# Reshaping a nanobody against a bacterial polyketide cyclase/dehydrase

The surface this nanobody covers on its target, a bacterial polyketide cyclase/dehydrase, takes in part of a helix, neighboring strands and nearby loops. The structures here are models, and every effect on binding is an estimate that no experiment has tested.

Target sequence: MTTSWSRSYCQEITASPEKVWAVLADVSTWKEWNAGVEAIEIEGAFASGVWFSMVLPDNEVFRSQLIDVSVPLHFVDATWIGETVVRVTHSIEPLPMDRCRVTFTANAEGPEAQDIGDGASADFPEVLVSLAMYVEKR

Starting nanobody: EVQLVESGGGLVQPGGSLRLSCAASDYISKFYAMGWYRQAPGKGREFVAAINRYGSTNYADSVKGRFTISRDNSKNTVYLQMNSLRAEDTAVYYCAARRFGATFNKYWGQGTQVTVSS

Predicted complex (target, then binder):
């Protein structure tokens, strides 16, 4: 029996792909537009293989690894929750007139993948709107 | 759709105790973590305590050793036992919950007032 699960959400942003990328790749900005991030620390450059740690508002710490970084179009991180891995793909699609479409896709594999993936992606619509607002005001 | 309702707040003298309750309108086993936050007049909301579905707990440094969070799945309720209360604990206390995998609390109660004064 397969225990995989996937969901995507997208948001159009009135900004160039490079401007959106600059925000996404700078983890120090994340607490400004992502309510789930109380603090964050990356253990090197924003590059494949590098780990980062997020402190949540309830002091729990999630540790994630960048597993694919393709500047300025997408990156994938992976977070292990027990035996289940959640991979989030952050994609930027260029659109005409200096706009883009940003898509966050969560893939969960392992025990409880549906419940974990649903929870991990539940805030993506709000996070994407906040990202758009943050980028567009700068 | 999920509602969280706090109760148990009130006026208490310094050194006293209160027990807050947070009743959920759905099974609390559906949440990964539930917790308590507080907001004093003129200040931002701050984290107090949380418990996850495996029983692991986190506390803010200012309440460690004095407050205890617990849960009772059969009653769909999370509790905050507050001992050795101090004036600086005066605040509105909010119950909150987040789903499995989520990094933020989606569900919030309306709050219950705790006042510690001599």
């Amino acid at each position: 029996m397969t225990t995989s699960w996937s969901r995507s959400y997208c948001q159009e942003i009135t900004a160039s792909p490079e401007k959106v990328w600059a925000v996404l790749a700078d983890v120090s900005t994340w607490k400004e537009w992502n309510a789930g991030v109380e603090a964050i620390e990356i253990e090197g450059a924003f590059a494949s293989g590098v780990w980062f740690s997020m402190v949540l508002p309830d002091n729990e710490v999630f540790r994630s690894q960048l597993i694919d970084v393709s500047v300025p179009l997408h990156f994938v991180d992976a977070t292990w929750i027990g035996e289940t891995v959640v991979r989030v793909t952050h994609s930027i699609e260029p659109l005409p007139m200096d706009r883009c479409r940003v898509t966050f896709t969560a893939n969960a594999e392992g025990p409880e993948a549906q419940d974990i993936g649903d929870g991990a992606s539940a805030d993506f619509p709000e996070v994407l709107v906040s990202l758009a607002m943050y980028v567009e005001k700068r | 759709e999920v509602q969280l309702v706090e109760s148990g707040g009130g006026l208490v003298q310094p050194g006293g105790s209160l027990r807050l309750s947070c009743a959920a309108s759905d099974y609390i086993s559906k949440f990964y973590a539930m917790g308590w936050y507080r907001q004093a007049p003129g200040k931002g909301r701050e984290f107090v305590a949380a418990i996850n579905r495996y029983g692991s707990t986190n506390y803010a440094d200012s309440v460690k050793g004095r407050f205890t969070i617990s849960r009772d799945n059969s009653k769909n309720t999370v509790y905050l036992q507050m001992n050795s209360l101090r004036a600086e604990d005066t605040a509105v206390y909010y119950c909150a919950a987040r789903r499995f995998g989520a990094t933020f609390n989606k569900y919030w109660g309306q709050g219950t007032q705790v006042t510690v004064s001599s």

Numbering runs sequentially along each chain, without an antibody scheme. Each step makes its swaps in the nanobody and is compared with the reference, the best design so far.

## Step 1: Gly101→Trp

The predicted change in binding for Gly101→Trp is an increase. Glycine, in the CDR3 loop, only grazes the target. Tryptophan lies against the target's Met54, Leu56, Phe62, Thr79 and Ala120, and hydrogen-bonds to the Ala120 backbone. Its broad ring probably fills greasy space that glycine leaves empty. This becomes the reference.

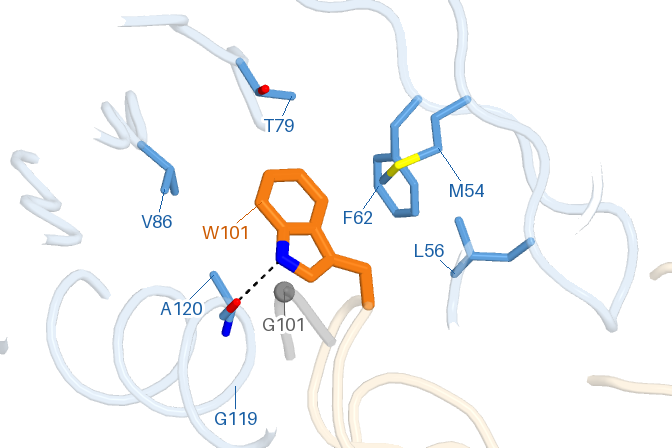
Gly101→Trp near Met54, Leu56, Phe62 and Ala120, with the old binder laid onto the new pose, the old residue gray, the new orange and the target's residues blue. Each close-up shows one of several predicted models, with close polar atoms joined by dashes; the text follows the consensus of the predictions, so the two can differ.

## Step 2: Arg53→Gln/Arg99→Asn

With Arg53→Gln/Arg99→Asn, the modeled hold on the target loosens sharply. In the reference, Arg53 in CDR2 forms salt bridges with the target's Glu112 and Asp115, and Arg99 in CDR3 with Asp115 and Asp118. The neutral replacements yield no reliable pose. Lost charge pairing is a likely cause, though neither swap is tested alone. The arginines stay.

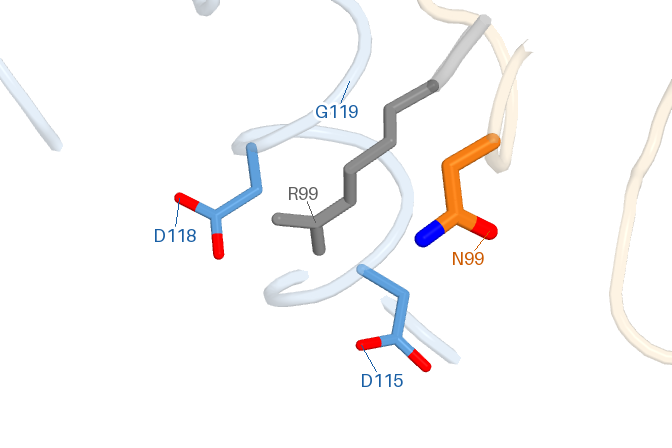
Arg99→Asn beside the target's Asp115, Asp118 and Gly119.

## Step 3: Ala102→Asp

The way I see it, Ala102→Asp is a large predicted loss. Alanine makes a backbone hydrogen bond with the target's Gly119 and rests on Ala122 and Asp123. Aspartate merely brushes Gly119, and the nanobody's Arg53 loses its bridge to Asp115. This acidic helix probably repels the added negative charge. Alanine stays.

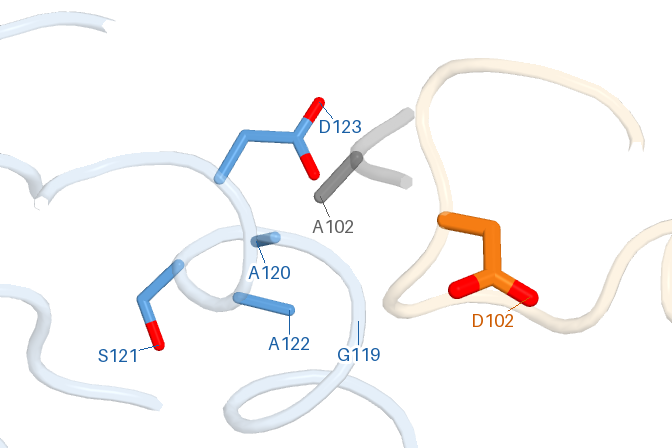
Ala102→Asp near the target's Gly119, Ala122 and Asp123.

## Step 4: Arg98→Glu

For Arg98→Glu, computed binding falls steeply. This CDR3 arginine leans on the target's Leu56 and pairs with Asp58 and Glu60. With glutamate, the complex has no trustworthy placement, presumably because attraction turns into repulsion. The reference keeps Arg98.

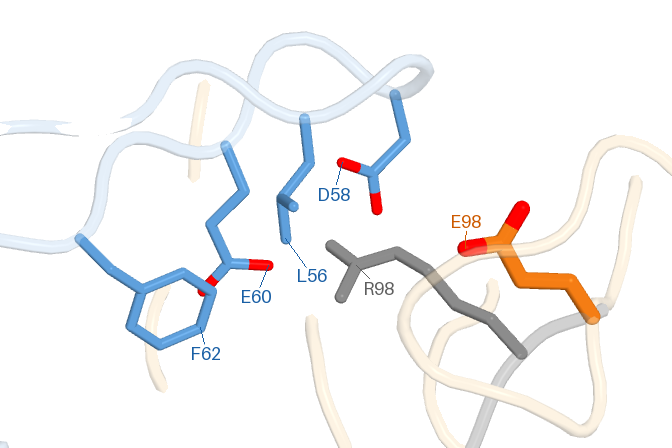
Arg98→Glu with the target's Leu56, Asp58 and Glu60.

## Step 5: Phe100→Tyr

With Phe100→Tyr, the predicted grip tightens. Phenylalanine sits against the target's Phe62, Ile81, Ile116, Gly119 and Ala120. The pose shifts, and tyrosine lies along the helix at Asp115, Asp118, Gly119 and Ala122. The nanobody's Trp101 now reaches Ile81 and hydrogen-bonds to the Ile116 backbone, although Arg99 lets go of Asp118.

The added hydroxyl may favor the more polar location, leaving the greasy patch to tryptophan. Tyr100 joins the reference.

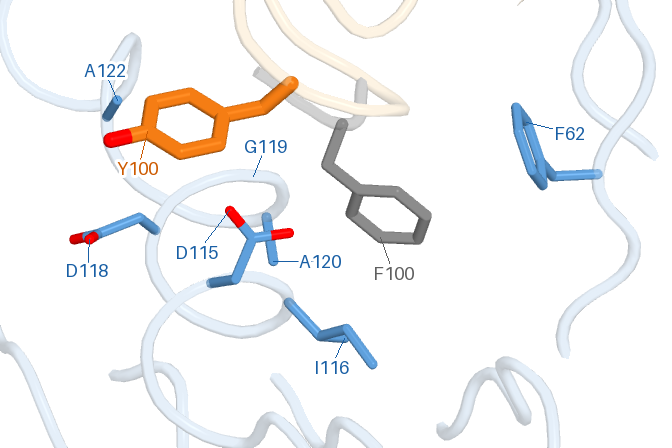
Phe100→Tyr among the target's Phe62, Asp115, Asp118, Gly119 and Ala122.

## Step 6: Tyr100→Phe/Trp101→Arg

As I read the models, Tyr100→Phe/Trp101→Arg is a loss for binding. The pose shifts again, with phenylalanine returning to the target's Phe62 and Ile81. Arginine touches Leu56 and Phe62 but lacks tryptophan's contacts with Thr79, Ile81 and the helix. A charged group seems ill suited to this patch, but the reversal at 100 could also account for the drop. Neither swap is kept.

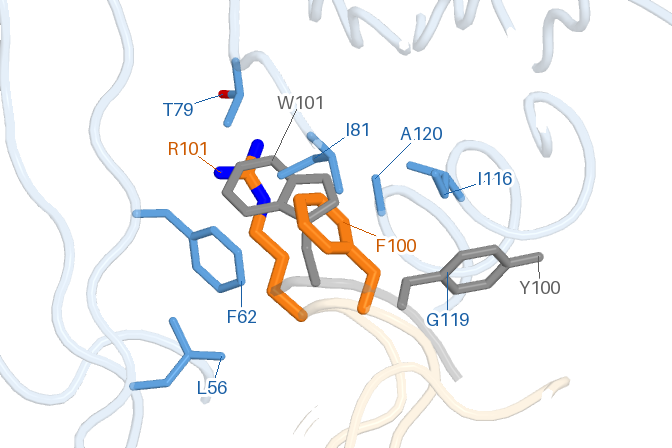
Tyr100→Phe/Trp101→Arg near the target's Leu56, Phe62 and Ile81, with the old binder laid onto the new pose.

## Step 7: Arg98→Lys/Phe104→Tyr

The expected effect of Arg98→Lys/Phe104→Tyr is a large decrease in binding. Lysine preserves the bridges to the target's Asp58 and Glu60. Tyrosine, in CDR3, keeps Ala35 and hydrogen-bonds to Glu126, but gives up phenylalanine's contacts with Gly36, Asp123 and Val127. That thinner packing may matter, as may lysine's different shape. The reference stands.

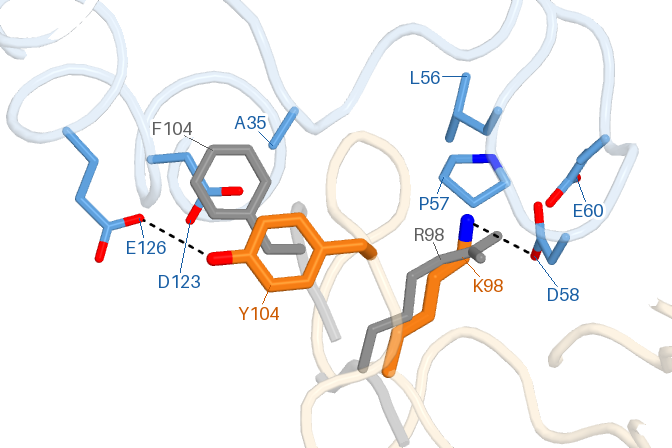
Arg98→Lys/Phe104→Tyr with the target's Ala35, Asp58, Glu60 and Glu126.

## Step 8: Thr103→Trp

With Thr103→Trp, the modeled hold weakens. Threonine, in CDR3, touches the target's helix at Gly119 and Asp123, whereas tryptophan reaches the loops at Ala35, Gly36, Pro57 and Asp58. Meanwhile the nanobody's Tyr100 loses Asp115, Trp101 loses Thr79 and Phe104 loses Ala35. With these neighbors, the bulky ring may disturb more than it adds. Threonine stays.

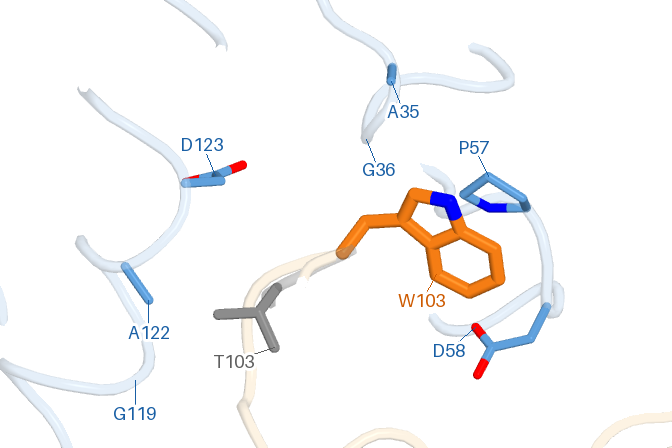
Thr103→Trp with the target's Gly36, Pro57, Asp58, Gly119 and Asp123.

## Step 9: Asn58→Leu

To my eye, Asn58→Leu is a major setback for predicted binding. The nanobody's Asn58, in CDR2, hydrogen-bonds to the backbone of the target's Asp58 and rests on Asn59. Leucine gives no dependable pose. Its nonpolar side chain probably suits this polar turn poorly, and the swap is dropped.

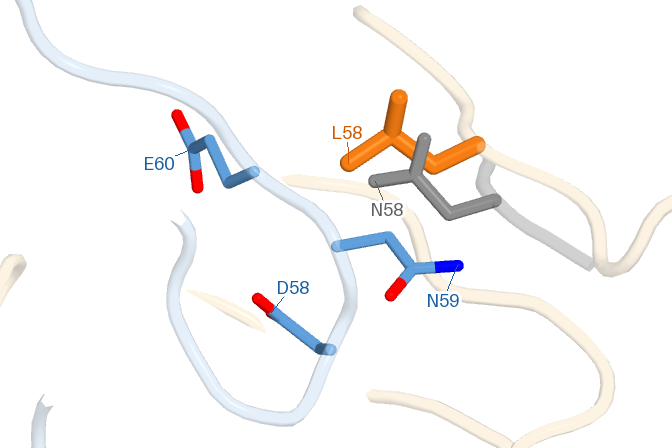
Asn58→Leu beside the target's Asp58, Asn59 and Glu60.

## Step 10: Asn58→Pro

Computed binding for Asn58→Pro drops a long way. Proline still touches the target's Asn59, but the hydrogen bond to Asp58 disappears, and several CDR3 contacts go too. Proline cannot donate that bond and may also strain the nanobody's backbone. Asparagine remains.

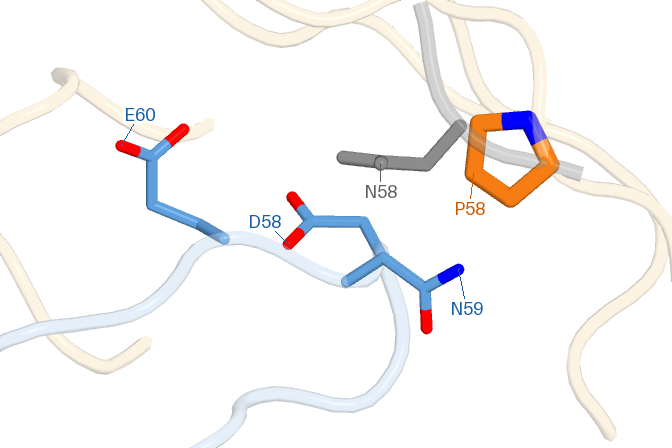
Asn58→Pro next to the target's Asp58, Asn59 and Glu60.

## Step 11: Ala50→Gly/Tyr100→Phe

With Ala50→Gly/Tyr100→Phe, the predicted grip slackens greatly. Alanine, in CDR2, rests against the target's Asp58, while glycine makes no lasting contact. Phenylalanine touches Ile116 and Gly119, leaving Asp115, Asp118 and Ala122, and the nanobody's Trp101 loses Ile116. Either swap could contribute, and neither carries forward.

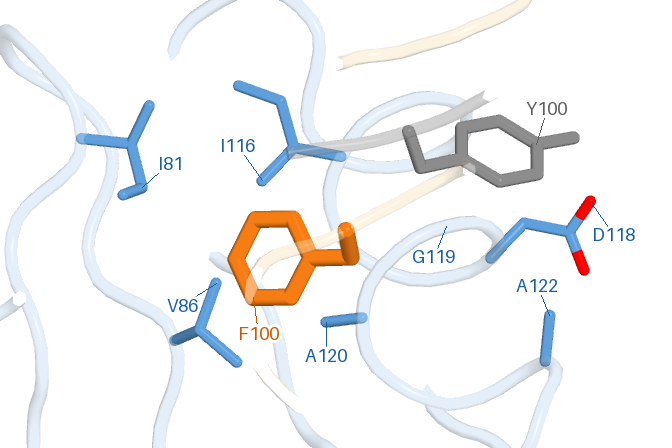
Tyr100→Phe near the target's Ile116, Asp118, Gly119 and Ala122.

## Step 12: Ala50→Ile

I read Ala50→Ile as a heavy loss in modeled binding. Isoleucine touches the target's Asp58 just as alanine does. The nanobody's Asn58 trades packing against Asn59 for a hydrogen bond to its backbone, and Tyr100 and Thr103 lose helix contacts. Crowding is plausible, though the contacts hardly explain so large a drop. Alanine stays.

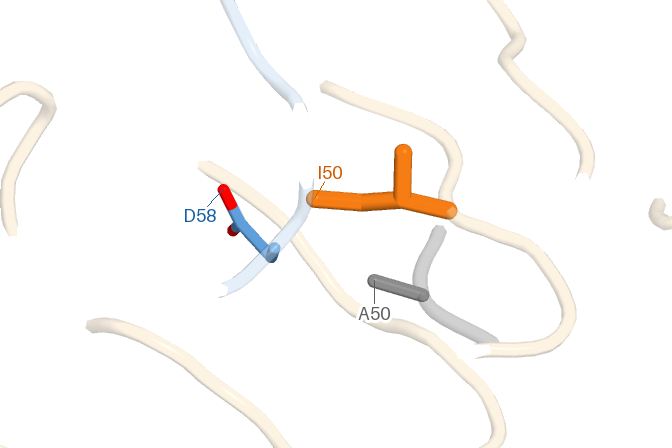
Ala50→Ile beside the target's Asp58.

## Step 13: Asn58→Thr/Tyr100→Phe

The predicted change for Asn58→Thr/Tyr100→Phe is a steep decrease in binding. Threonine reproduces asparagine's contacts with the target's Asp58 and Asn59. Phenylalanine retains only Gly119, and the nanobody's Phe104 loses Gly36 and its backbone hydrogen bond to Asp123. The visible losses are in CDR3, but that does not clear threonine. The reference is unchanged.

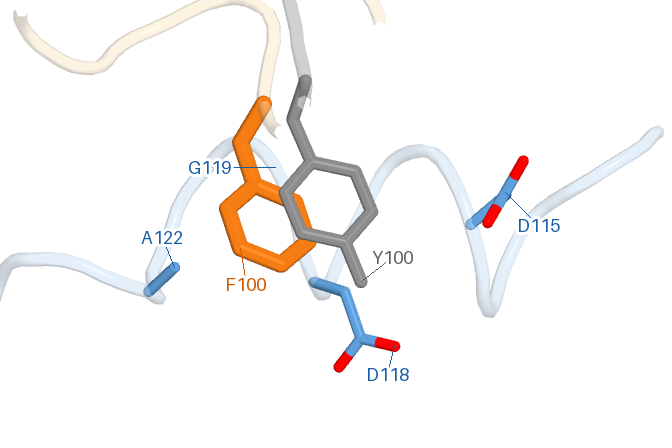
Tyr100→Phe along the target's Asp115, Asp118, Gly119 and Ala122.

## Step 14: Ala102→Thr/Thr103→Trp

With Ala102→Thr/Thr103→Trp, the computed hold strengthens. In the reference, alanine only skims the target. Thr102 sits against the target's Gly119 and hydrogen-bonds to its backbone, while Trp103 leaves the helix to cover Gly36, Leu56, Pro57 and Asp58. The nanobody's Arg53 also gains a bridge to Glu112, though Tyr100 loses Asp115 and Ala122.

Trp103 alone fared worse against this same reference, so Thr102 makes the difference, perhaps by securing the helix contact that position 103 abandons. Thr102 is not tested alone, and the pair enters the reference together.

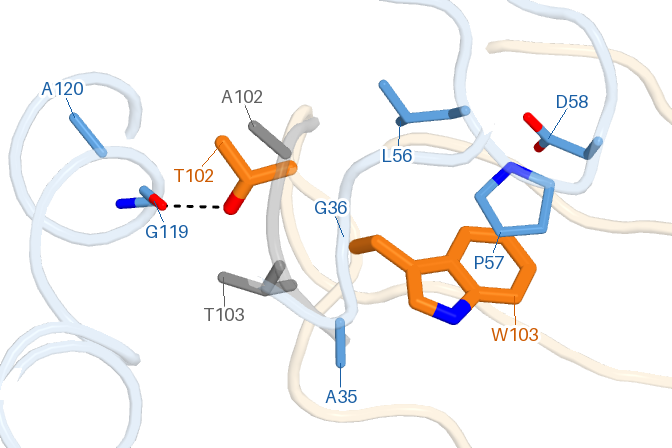
Ala102→Thr/Thr103→Trp with the target's Gly36, Leu56, Pro57, Asp58 and Gly119.

## Step 15: Tyr100→Asn/Phe104→His

By my reading, Tyr100→Asn/Phe104→His is a severe predicted loss. Asparagine hydrogen-bonds to the target's Gly119 backbone and touches Ala120, but loses Asp118. Histidine contacts Ala35 in place of Ala122 and Asp123. The nanobody's Arg53 and Arg99 also lose their salt bridges, which suggests the pair unsettles the fit along the helix. Neither swap is kept.

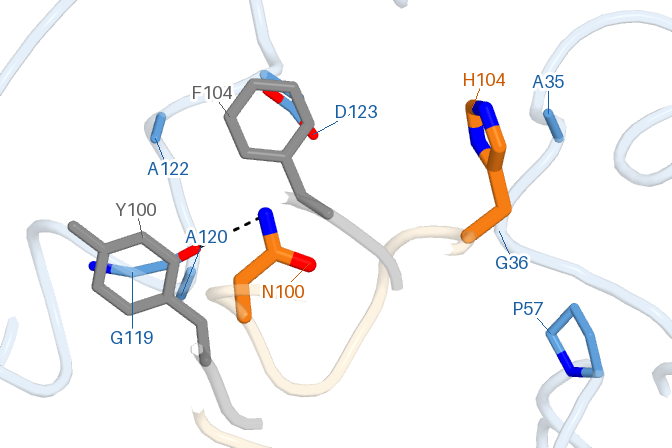
Tyr100→Asn/Phe104→His near the target's Ala35, Gly119, Ala122 and Asp123.

## Step 16: Trp101→Ser

For Trp101→Ser, expected binding declines sharply. Tryptophan spans the target's Phe62, Thr79, Ile81, Ile116, Gly119 and Ala120, with a hydrogen bond to the Ile116 backbone. Serine leaves no convincing pose, probably because it is too small and polar to fill that space. Tryptophan stays.

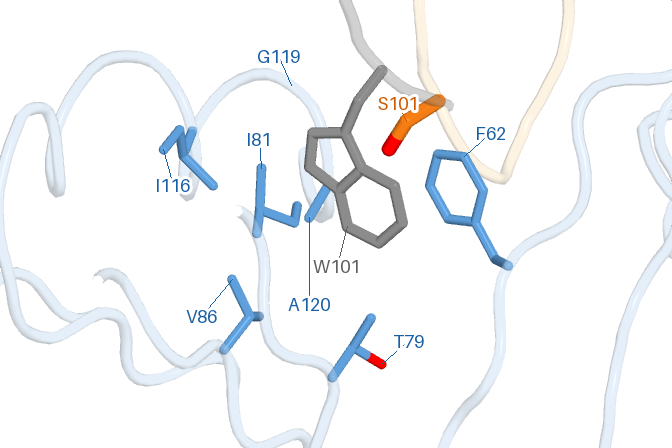
Trp101→Ser with the target's Phe62, Thr79, Ile81 and Ile116.

## Step 17: Phe104→Arg

With Phe104→Arg, the predicted hold is about the same. Arginine keeps contact with the target's Asp123, without a salt bridge, and loses Ala122. The nanobody's Trp103 slips off Gly36, while its Tyr32 and Tyr54 reach Ile81. These shifts may roughly cancel. The reference keeps phenylalanine.

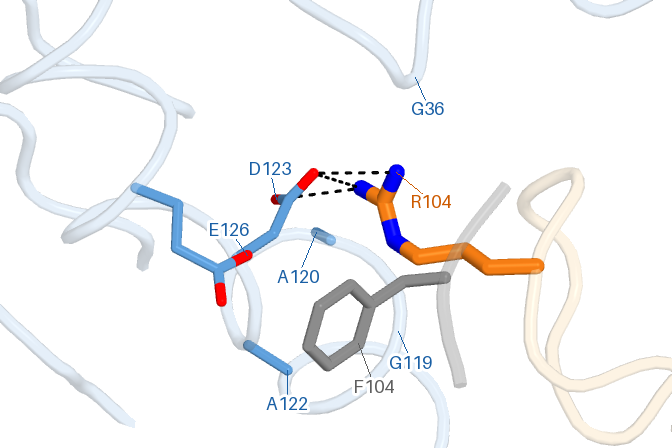
Phe104→Arg near the target's Ala122, Asp123 and Glu126.

## The final design

The best design comes from step 14 and carries Phe100→Tyr/Gly101→Trp/Ala102→Thr/Thr103→Trp. Its predicted binding is far better than the starting nanobody's, and its interface is modeled with confidence.

Final nanobody: EVQLVESGGGLVQPGGSLRLSCAASDYISKFYAMGWYRQAPGKGREFVAAINRYGSTNYADSVKGRFTISRDNSKNTVYLQMNSLRAEDTAVYYCAARRYWTWFNKYWGQGTQVTVSS

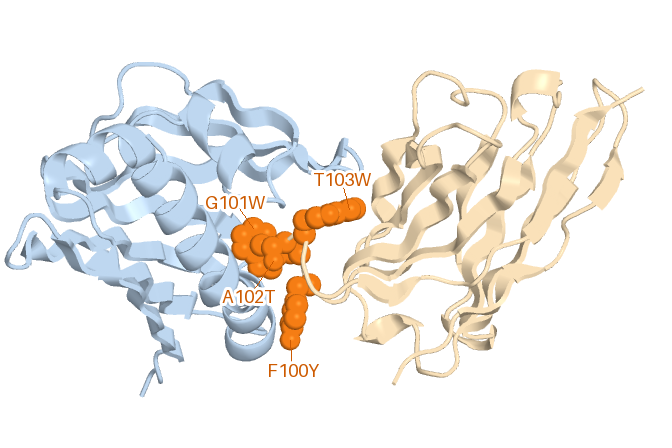
The whole final complex, with the target pale blue, the nanobody pale orange and the side chains that differ from the start as orange spheres.

## What this target wants

The predictions favor a large hydrophobic anchor surrounded by positive charge. The nanobody's Trp101 fills the space between the target's Phe62, Ile81 and Ile116, where glycine and serine do worse. Arg98 pairs with the target's Asp58 and Glu60, while Arg53 and Arg99 serve Glu112 and Asp115. Avoid neutralizing that pair together, or placing an acid at 98 or 102.

Along the helix, the models prefer tyrosine to phenylalanine at 100. Tryptophan at 103 reaches the target's loops, but helps only when accompanied by Thr102. Position 104 accepts phenylalanine or arginine, while tyrosine and histidine appear only in losing pairs.

At the target's Asp58–Glu60 turn, the nanobody's Tyr32, Phe47 and Asn52 add support, though none is varied. The predictions favor keeping small Ala50 and polar Asn58 there, and avoiding isoleucine at 50 and leucine or proline at 58.